Scientist: The target is a DUF86 domain-containing protein from Salinisphaera: MTRRPETYIYDALQAANAIEAFVVGQGYADYQESALLRSAVERQFEIIGEALNRLRQLDVELFARVRGGRQAIGLRNILIHGYASVDDAIVWATLEQDLPLMQVDLETLIASNPSDQ

The starting nanobody, numbered sequentially along the chain, is: QVQLQESGGGLVQTGGSLRLSCKASGRTSNIRAMAWSRQAPGKQREFVASIASYGDDTYYSGSVKGRFTVSRDNAKETVYLQMNDLKPEDSAVYYCAARVVIVTGSRATRTDYWGRGTQVTVSS

Co-folded model of the target and the binder:
């Protein structure tokens, strides 16, 4: 089943924005102390990584325009294989360092390739 | 460089309703999400509700889901918290927060701004 690239871009952006809404006003210490927050954030990174992995398979040049995309795919792979031992610092670093860049690039791609049909 | 101003707090009886407002001013175009948190005396500040700037998706803590509704009026740069069926345990100072993300070149700067808070007191 083939989906359009815009679907994966939208899914990744929606999940990225969910993470920002979960963590607004919270720092790493809050993240470390809340299993609920960690589970919510991890689930969204799994969604982001899956969506970007599918975007890469469908249109590698479009995927290459998303900064942090490889890191997000790598994080997803860690999350699905390391459920009991996931390093919170790695997830938080991805959130701090890669997520904002991904969001801007995903927004730019949606604005440049609207699925307004 | 974002300022947040909460309003709408007050005293209300159990079962009553209040609507809180948080008006954002300054450089608001880079706000990615806004949230409400609350802090009761002797307790840690806790998440209440949030709204993402993209898609207007909303999220709630379990203790308020079904009773509280967060919404946004982008024209007024204001986020609201409609609080229904209030309980004494909802008594707290309610704070508005905004996450601002600025990307310049390959660099991202992330800052959370907080309001001063507004008191909500629910009497039995």
């Amino acid at each position: 089943m083939t989906r359009r690239p815009e679907t994966y871009i939208y899914d990744a952006l929606q999940a990225a924005n969910a993470i920002e809404a979960f963590v607004v006003g919270q720092g790493y210490a809050d993240y470390q102390e809340s299993a609920l927050l960690r589970s919510a954030v991890e689930r969204q990174f799994e969604i982001i990584g899956e969506a970007l992995n599918r975007l890469r398979q469908l249109d590698v040049e479009l995927f290459a325009r998303v900064r942090g995309g490889r890191q997000a795919i790598g994080l997803r792979n860690i999350l699905i294989h390391g459920y009991a031992s996931v390093d919170d610092a790695i997830v938080w670093a991805t959130l701090e360092q890669d997520l904002p860049l991904m969001q801007v690039d995903l927004e730019t791609l949606i604005a440049s390739n609207p699925s307004d049909q | 460089q974002v300022q947040l101003q909460e309003s709408g707090g007050g005293l209300v009886q159990t079962g009553g309703s209040l609507r809180l407002s948080c008006k954002a001013s300054g450089r608001t175009s880079n706000i990615r999400a806004m949230a409400w948190s609350r802090q009761a005396p002797g307790k840690q500040r806790e998440f209440v509700a949030s709204i993402a700037s993209y898609g207007d998706d909303t999220y709630y803590s379990g203790s308020v889901k079904g009773r509280f509704t967060v919404s946004r009026d982008n024209a007024k740069e204001t986020v609201y918290l409609q609080m229904n069926d209030l309980k004494p345990e909802d008594s707290a100072v309610y704070y508005c927060a905004a996450r601002v993300v600025i990307v310049t070149g390959s660099r991202a700067t992330r800052t959370d701004y907080w309001g001063r808070g507004t008191q909500v007191t629910v009497s039995s």

All structures and binding effects here are computed, not measured.

In the nanobody, Ala97 grazes target Val24 and Ala108 rests on target Pro100. Does A97D/A108G undermine binding?

Colleague: Yes, predicted binding weakens. Asp97 hydrogen-bonds to the backbone of target Gly25, but Gly108 only brushes target Pro100 and Leu101, and packing is lost elsewhere. Either substitution could be responsible.

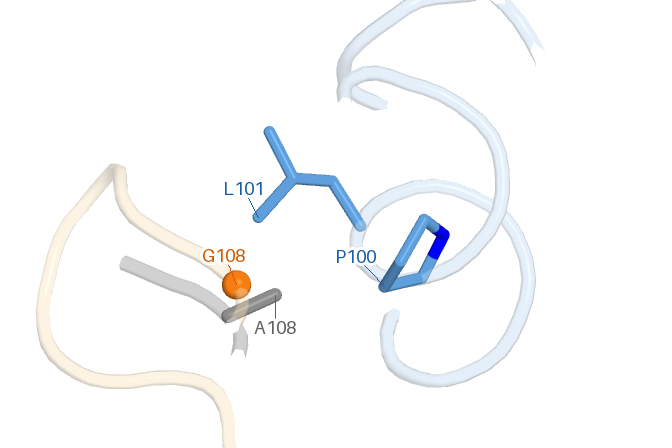
A108G beside target Pro100 and Leu101, with old side chains gray, new ones orange and target residues blue. Dashes in these pictures mark polar contacts in a single prediction; the text counts only contacts that most of the models share.

Scientist: Ser50 touches target Ala21 and hydrogen-bonds to its backbone. Does S50L reduce binding?

Colleague: Yes, in the prediction. Leucine lies against target Glu20 and Ala21 but cannot make that bond, and neighboring contacts rearrange. A small polar side chain probably fits better.

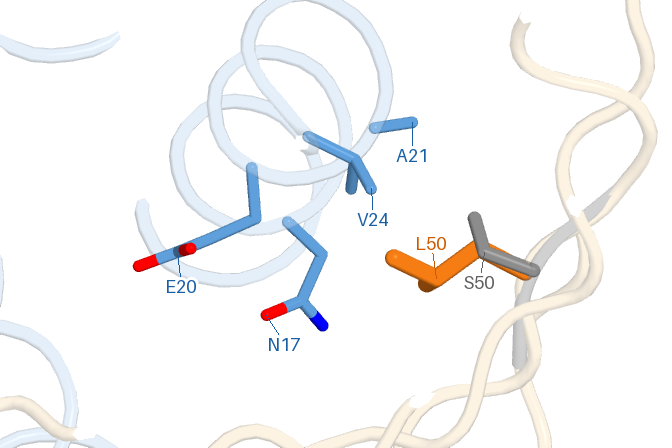
S50L near target Asn17, Glu20, Ala21 and Val24, with the old binder laid onto the new pose.

Scientist: Asp57 grazes target Gln14, Ala108 rests on target Pro100, and Thr109 has no steady contact. What does D57F/A108G/T109G do?

Colleague: Predicted binding strengthens, making this the baseline. Phe57 settles on target Ala18, while both glycines skim the surface around target Pro100. Added nonpolar contact or a more flexible CDR3 could explain it, but their contributions aren't separated.

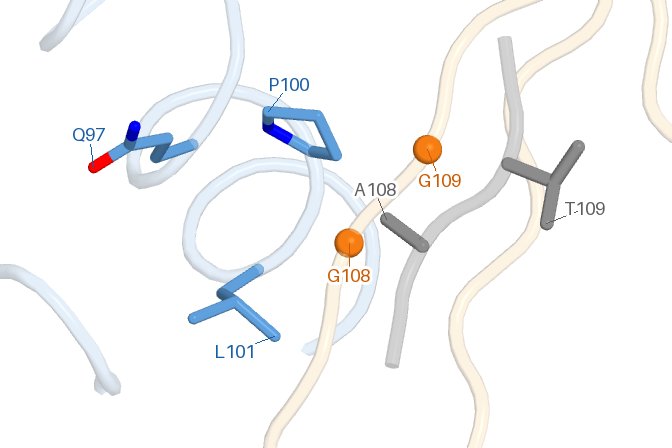
A108G/T109G near target Gln97, Pro100 and Leu101.

Scientist: Arg99 forms a salt bridge with target Glu20, touches target Val24 and hydrogen-bonds to the backbone of target Val23. Ser106 grazes target Arg67 and Leu101. Would R99L/S106T strengthen binding?

Colleague: No, it is predicted to stay about the same, so the baseline stands. Leu99 meets both valines, Thr106 remains peripheral, and the binder's Arg110 takes over the backbone bond, perhaps compensating.

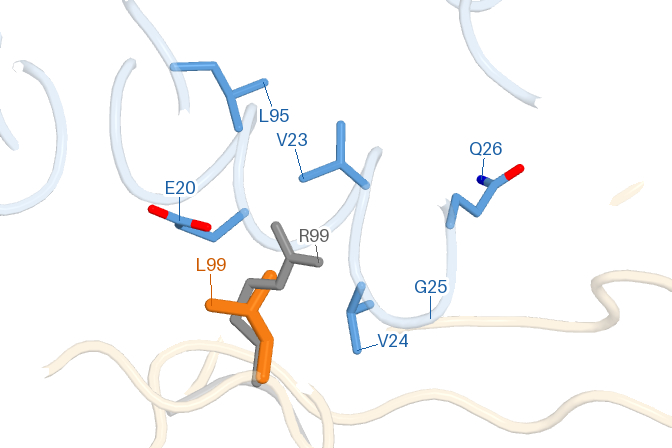
R99L near target Glu20, Val23 and Val24.

Scientist: Does R99L alone, giving up those same arginine contacts, undermine the baseline?

Colleague: No, it keeps pace in the prediction, though it isn't adopted. Leucine lies against target Glu20 and Val24, and Arg110 again bonds to target Val23. The salt bridge appears dispensable.

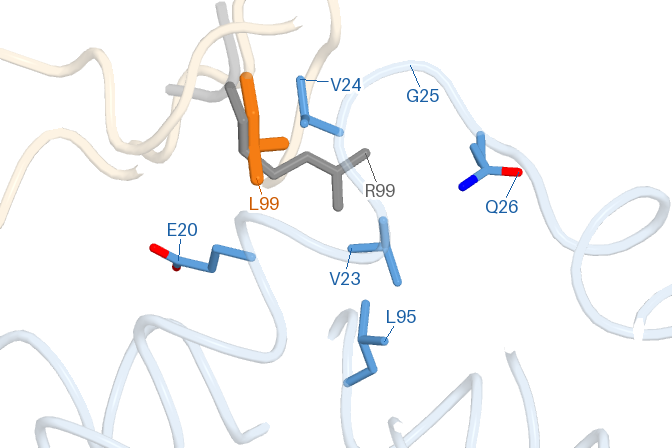
R99L alone, beside target Glu20, Val23 and Val24.

Scientist: Asn30 in CDR1 has no steady target contact. Does N30S reduce binding?

Colleague: No, predicted binding holds, and the baseline stays. Serine makes no lasting contact either, which probably explains the indifference.

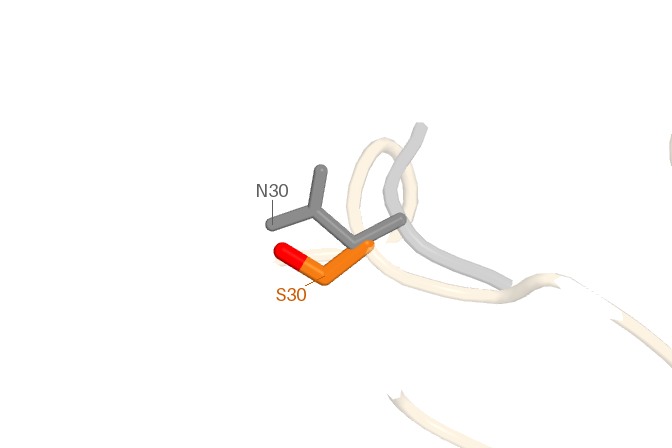
N30S, with no target residue close enough to draw.

Scientist: Val101 in CDR3 sits against target Pro100. What follows from V101I?

Colleague: Computed binding becomes stronger, and this is the new baseline. Isoleucine has the same partner, so no new contact explains the gain. Its extra carbon may fill the space beside the proline ring more snugly.

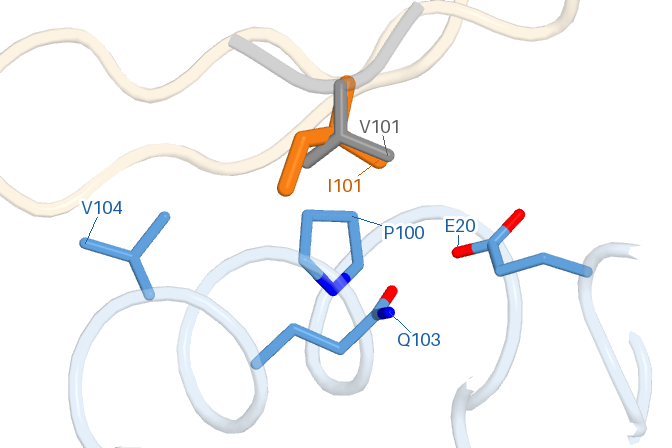
V101I among target Glu20, Pro100, Gln103 and Val104.

Scientist: Phe57 now covers target Ala18, Ala21 and Phe22, while Gly109 brushes target Glu96 and Pro100. Would F57P/G109Y strengthen binding?

Colleague: No, it is expected to weaken instead. Neither new residue holds a contact. Uncovering that nonpolar patch is a plausible cost, though the tyrosine may contribute.

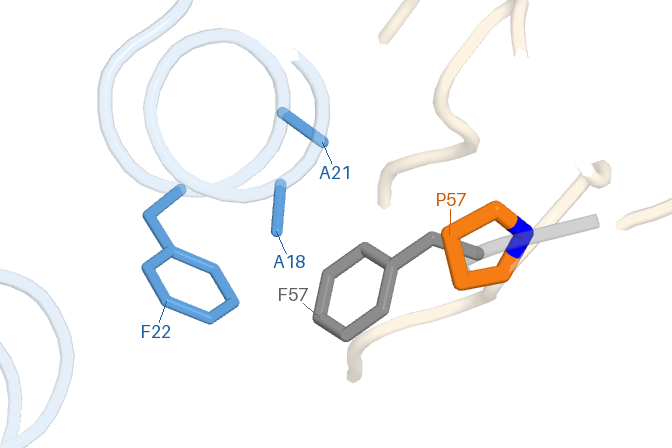
F57P near target Ala18, Ala21 and Phe22.

Scientist: Arg107 just reaches target Leu101, and Gly109 skims target Glu96 and Pro100. Does R107T/G109T undermine the baseline?

Colleague: Yes, predicted binding drops. Thr107 stays marginal, Thr109 loses touch, and the binder's Arg110 no longer lies against target Glu96. The loop may have shifted, through either substitution.

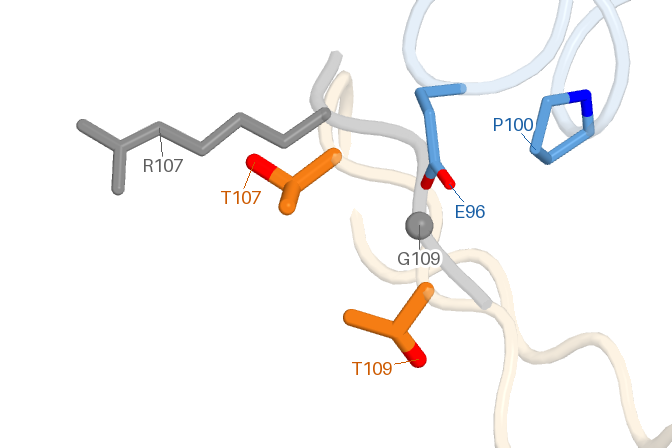
R107T/G109T near target Glu96 and Pro100.

Scientist: Ala35 touches target Val24, and Phe57 spans target Ala18, Ala21 and Phe22. Does A35F/F57V reduce binding?

Colleague: Yes, as modelled. Phe35 adds target Gly25, but Val57 misses target Ala21, and the binder's Ala33 and Arg99 lose packing. Crowding at 35 or thinner coverage at 57 could be the cause.

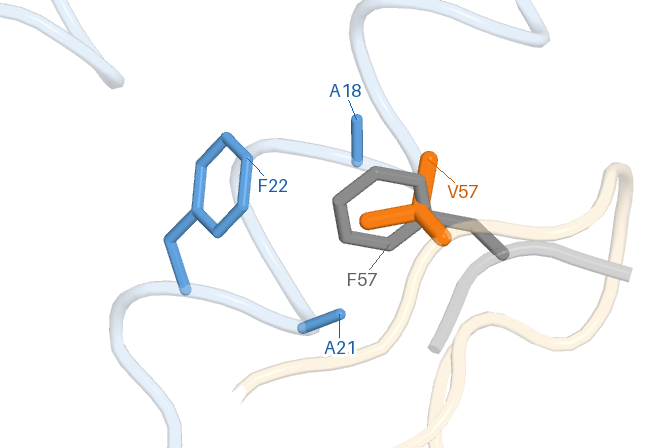
F57V beside target Ala18, Ala21 and Phe22.

Scientist: Gly108 skims target Glu96, Gln97, Pro100 and Leu101, and Arg110 leans on target Glu96. What is the consequence of G108A/R110K?

Colleague: Predicted binding becomes weaker. Yet Ala108 nestles against target Pro100 and Leu101, and Lys110 forms salt bridges with target Glu20 and Glu96. Those gains may not repay the packing lost by the binder's Arg32 and Val103.

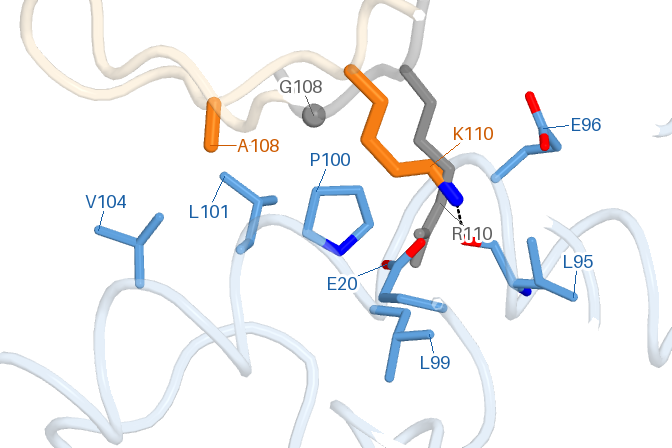
G108A/R110K near target Glu20, Leu95, Glu96, Pro100 and Leu101.

Scientist: Arg99 now lies along target Glu20, Val23 and Val24, with Gly109 still grazing target Glu96 and Pro100. Would R99L/G109W improve binding?

Colleague: No, the prediction is about level, so the baseline remains. Leucine keeps the same partners, and tryptophan only brushes target Pro100. Position 109 can apparently accept bulk without much benefit.

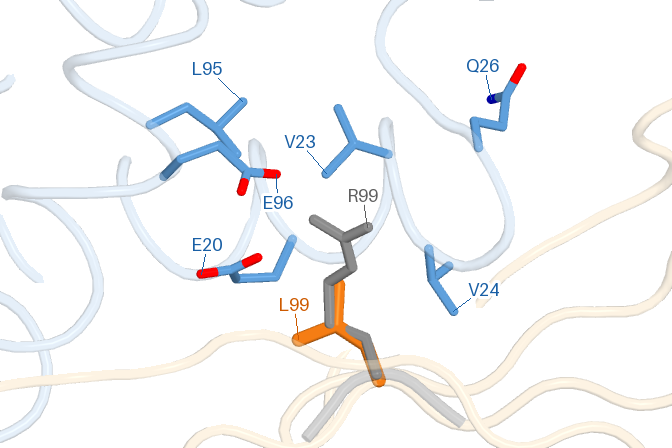
R99L near target Glu20, Val23, Val24 and Leu95.

Scientist: Ile102 grazes target Pro100, Val103 fits against target Pro100, Leu101 and Val104, and Gly109 remains peripheral. Does I102Y/V103F/G109V undermine binding?

Colleague: Yes, the predicted loss is large. Tyr102 and Val109 make no steady contact, Phe103 keeps only target Val104, and the binder's Gly105 loses its backbone hydrogen bond to target Arg67. Together, the larger side chains probably unseat CDR3.

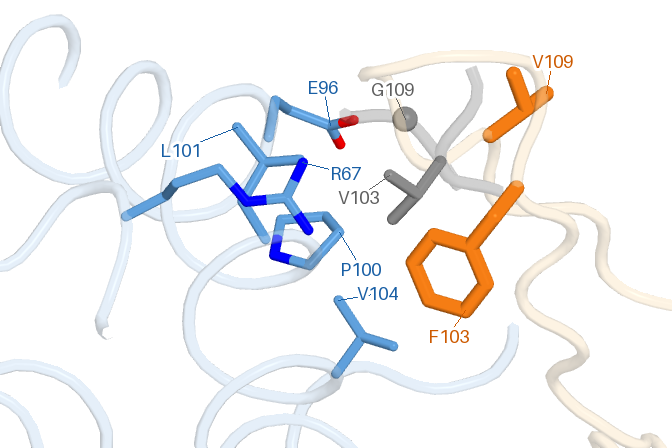
V103F/G109V near target Arg67, Pro100, Leu101 and Val104.

Scientist: Asp112 hydrogen-bonds to the backbone of target Gly25. Does D112G reduce binding?

Colleague: No, computed binding holds, leaving the baseline unchanged. Glycine loses the contact, but gains elsewhere may offset that, including a hydrogen bond from Arg110 to target Gln103.

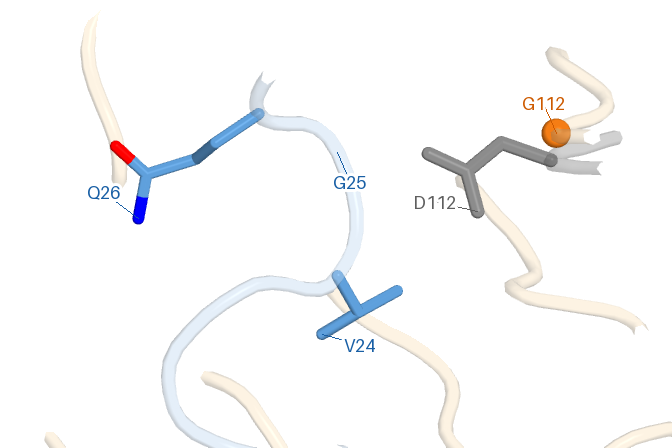
D112G near target Val24, Gly25 and Gln26.

Scientist: Phe57 covers target Ala18, Ala21 and Phe22, and Arg99 lines target Glu20, Val23 and Val24. What does F57H/R99L do?

Colleague: Predicted binding strengthens, and both enter the baseline. His57 hydrogen-bonds to the side chain and backbone of target Gln14 and touches target Asn17 and Ala18. Leu99 keeps arginine's partners. Since R99L alone was neutral on an earlier baseline, histidine is the likelier source, offering a flat ring that also makes polar bonds.

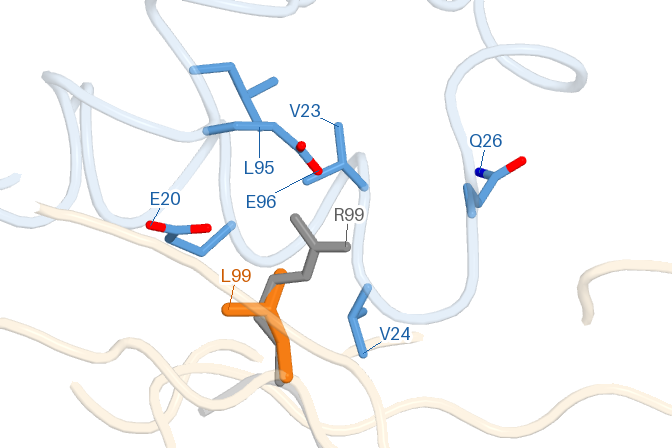
R99L beside target Glu20, Val23, Val24 and Glu96.

Scientist: Ala52 touches target Asn17, and Gly109 skims target Glu96 and Pro100. Arg110 bonds to the backbone of target Val23, touches target Leu95 and pairs with target Glu96. Would A52P/G109D/R110W strengthen binding?

Colleague: No, it weakens in the prediction. Pro52 adds target Ala21, Asp109 has no steady partner, and Trp110 spreads over target Leu95, Glu96 and Pro100. However, arginine's salt bridge and bond to target Val23 disappear, as does His57's bond to the backbone of target Gln14. Those polar losses may outweigh the packing.

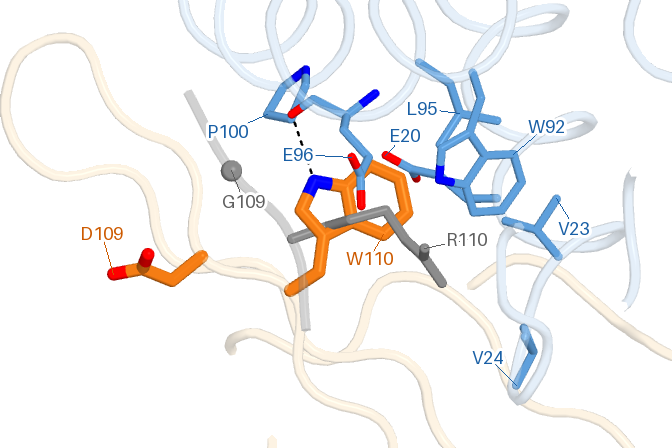
G109D/R110W near target Val23, Leu95, Glu96 and Pro100.

Scientist: Ala33 sits against target Glu20 and Val24, and Met34 grazes that valine. Does A33F/M34W undermine the baseline?

Colleague: Yes, predicted binding falls sharply. Phe33 meets target Asn17, Glu20 and Ala21, Trp34 has no steady contact, and the binder's Arg32 and Ala52 lose packing. The added bulk probably disturbs how CDR1 meets the helix.

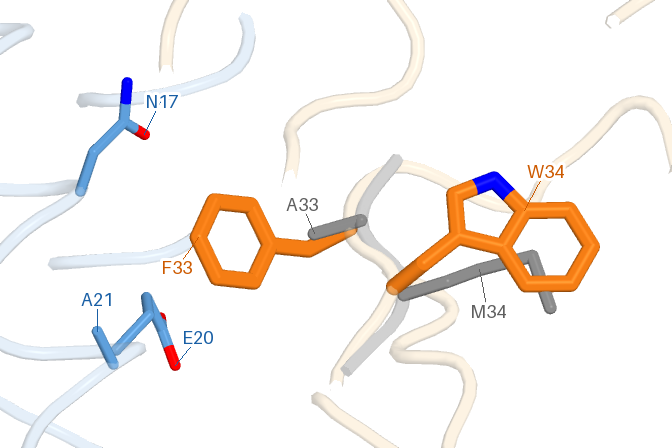
A33F/M34W near target Asn17, Glu20 and Ala21, with the old binder laid onto the new pose.

Scientist: Met34 grazes target Val24, His57 bonds to target Gln14, and Leu99 lines target Glu20, Val23 and Val24. Does M34T/H57P/L99F reduce binding?

Colleague: Yes, by a wide predicted margin. Thr34 and Pro57 make no lasting contact, and Phe99 misses target Val23. Losing histidine's hydrogen bonds is a likely contributor, though it isn't isolated.

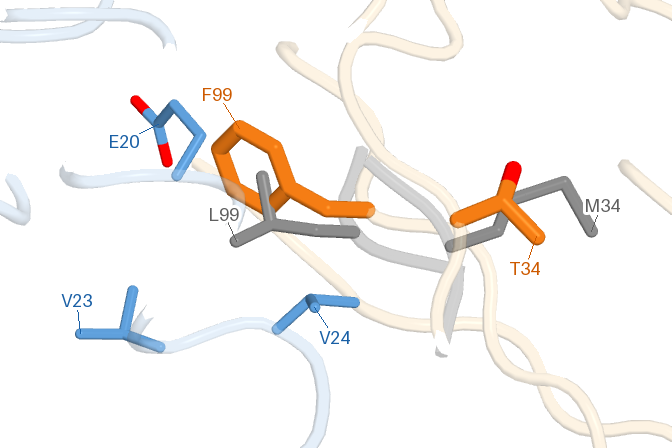
M34T/L99F near target Glu20, Val23 and Val24.

Scientist: Which design is best overall?

Colleague: The one carrying D57H/R99L/V101I/A108G/T109G, with a confidently modelled interface and far stronger predicted binding than the start: QVQLQESGGGLVQTGGSLRLSCKASGRTSNIRAMAWSRQAPGKQREFVASIASYGDHTYYSGSVKGRFTVSRDNAKETVYLQMNDLKPEDSAVYYCAALVIIVTGSRGGRTDYWGRGTQVTVSS

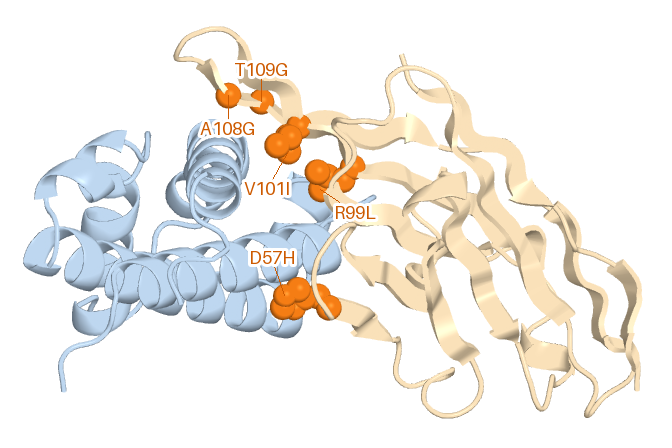
The final complex, with the target pale blue, the binder pale orange and side chains that differ from the start as orange spheres.

Scientist: What does this target want from a binder?

Colleague: Along the target helix bearing Gln14, Asn17 and Ala21 and the loop after it, the predictions favor histidine at binder position 57, a small hydrogen-bond donor at 50, and alanines at 33, 35 and 52. Leucine or arginine serves at 99.

Around target Pro100, they favor branched aliphatic side chains, Ile101 and Val103, with Gly105 bonding to target Arg67. The binder's Arg110 and Arg32 pair with target Glu96 and Glu107. Glycines at 108 and 109 belong to the best design, though their individual value is unresolved.

The predictions argue against leucine at 50 and, less directly because substitutions came together, against proline at 57, replacing Arg110, and aromatic bulk at 33 to 35 or 102 and 103.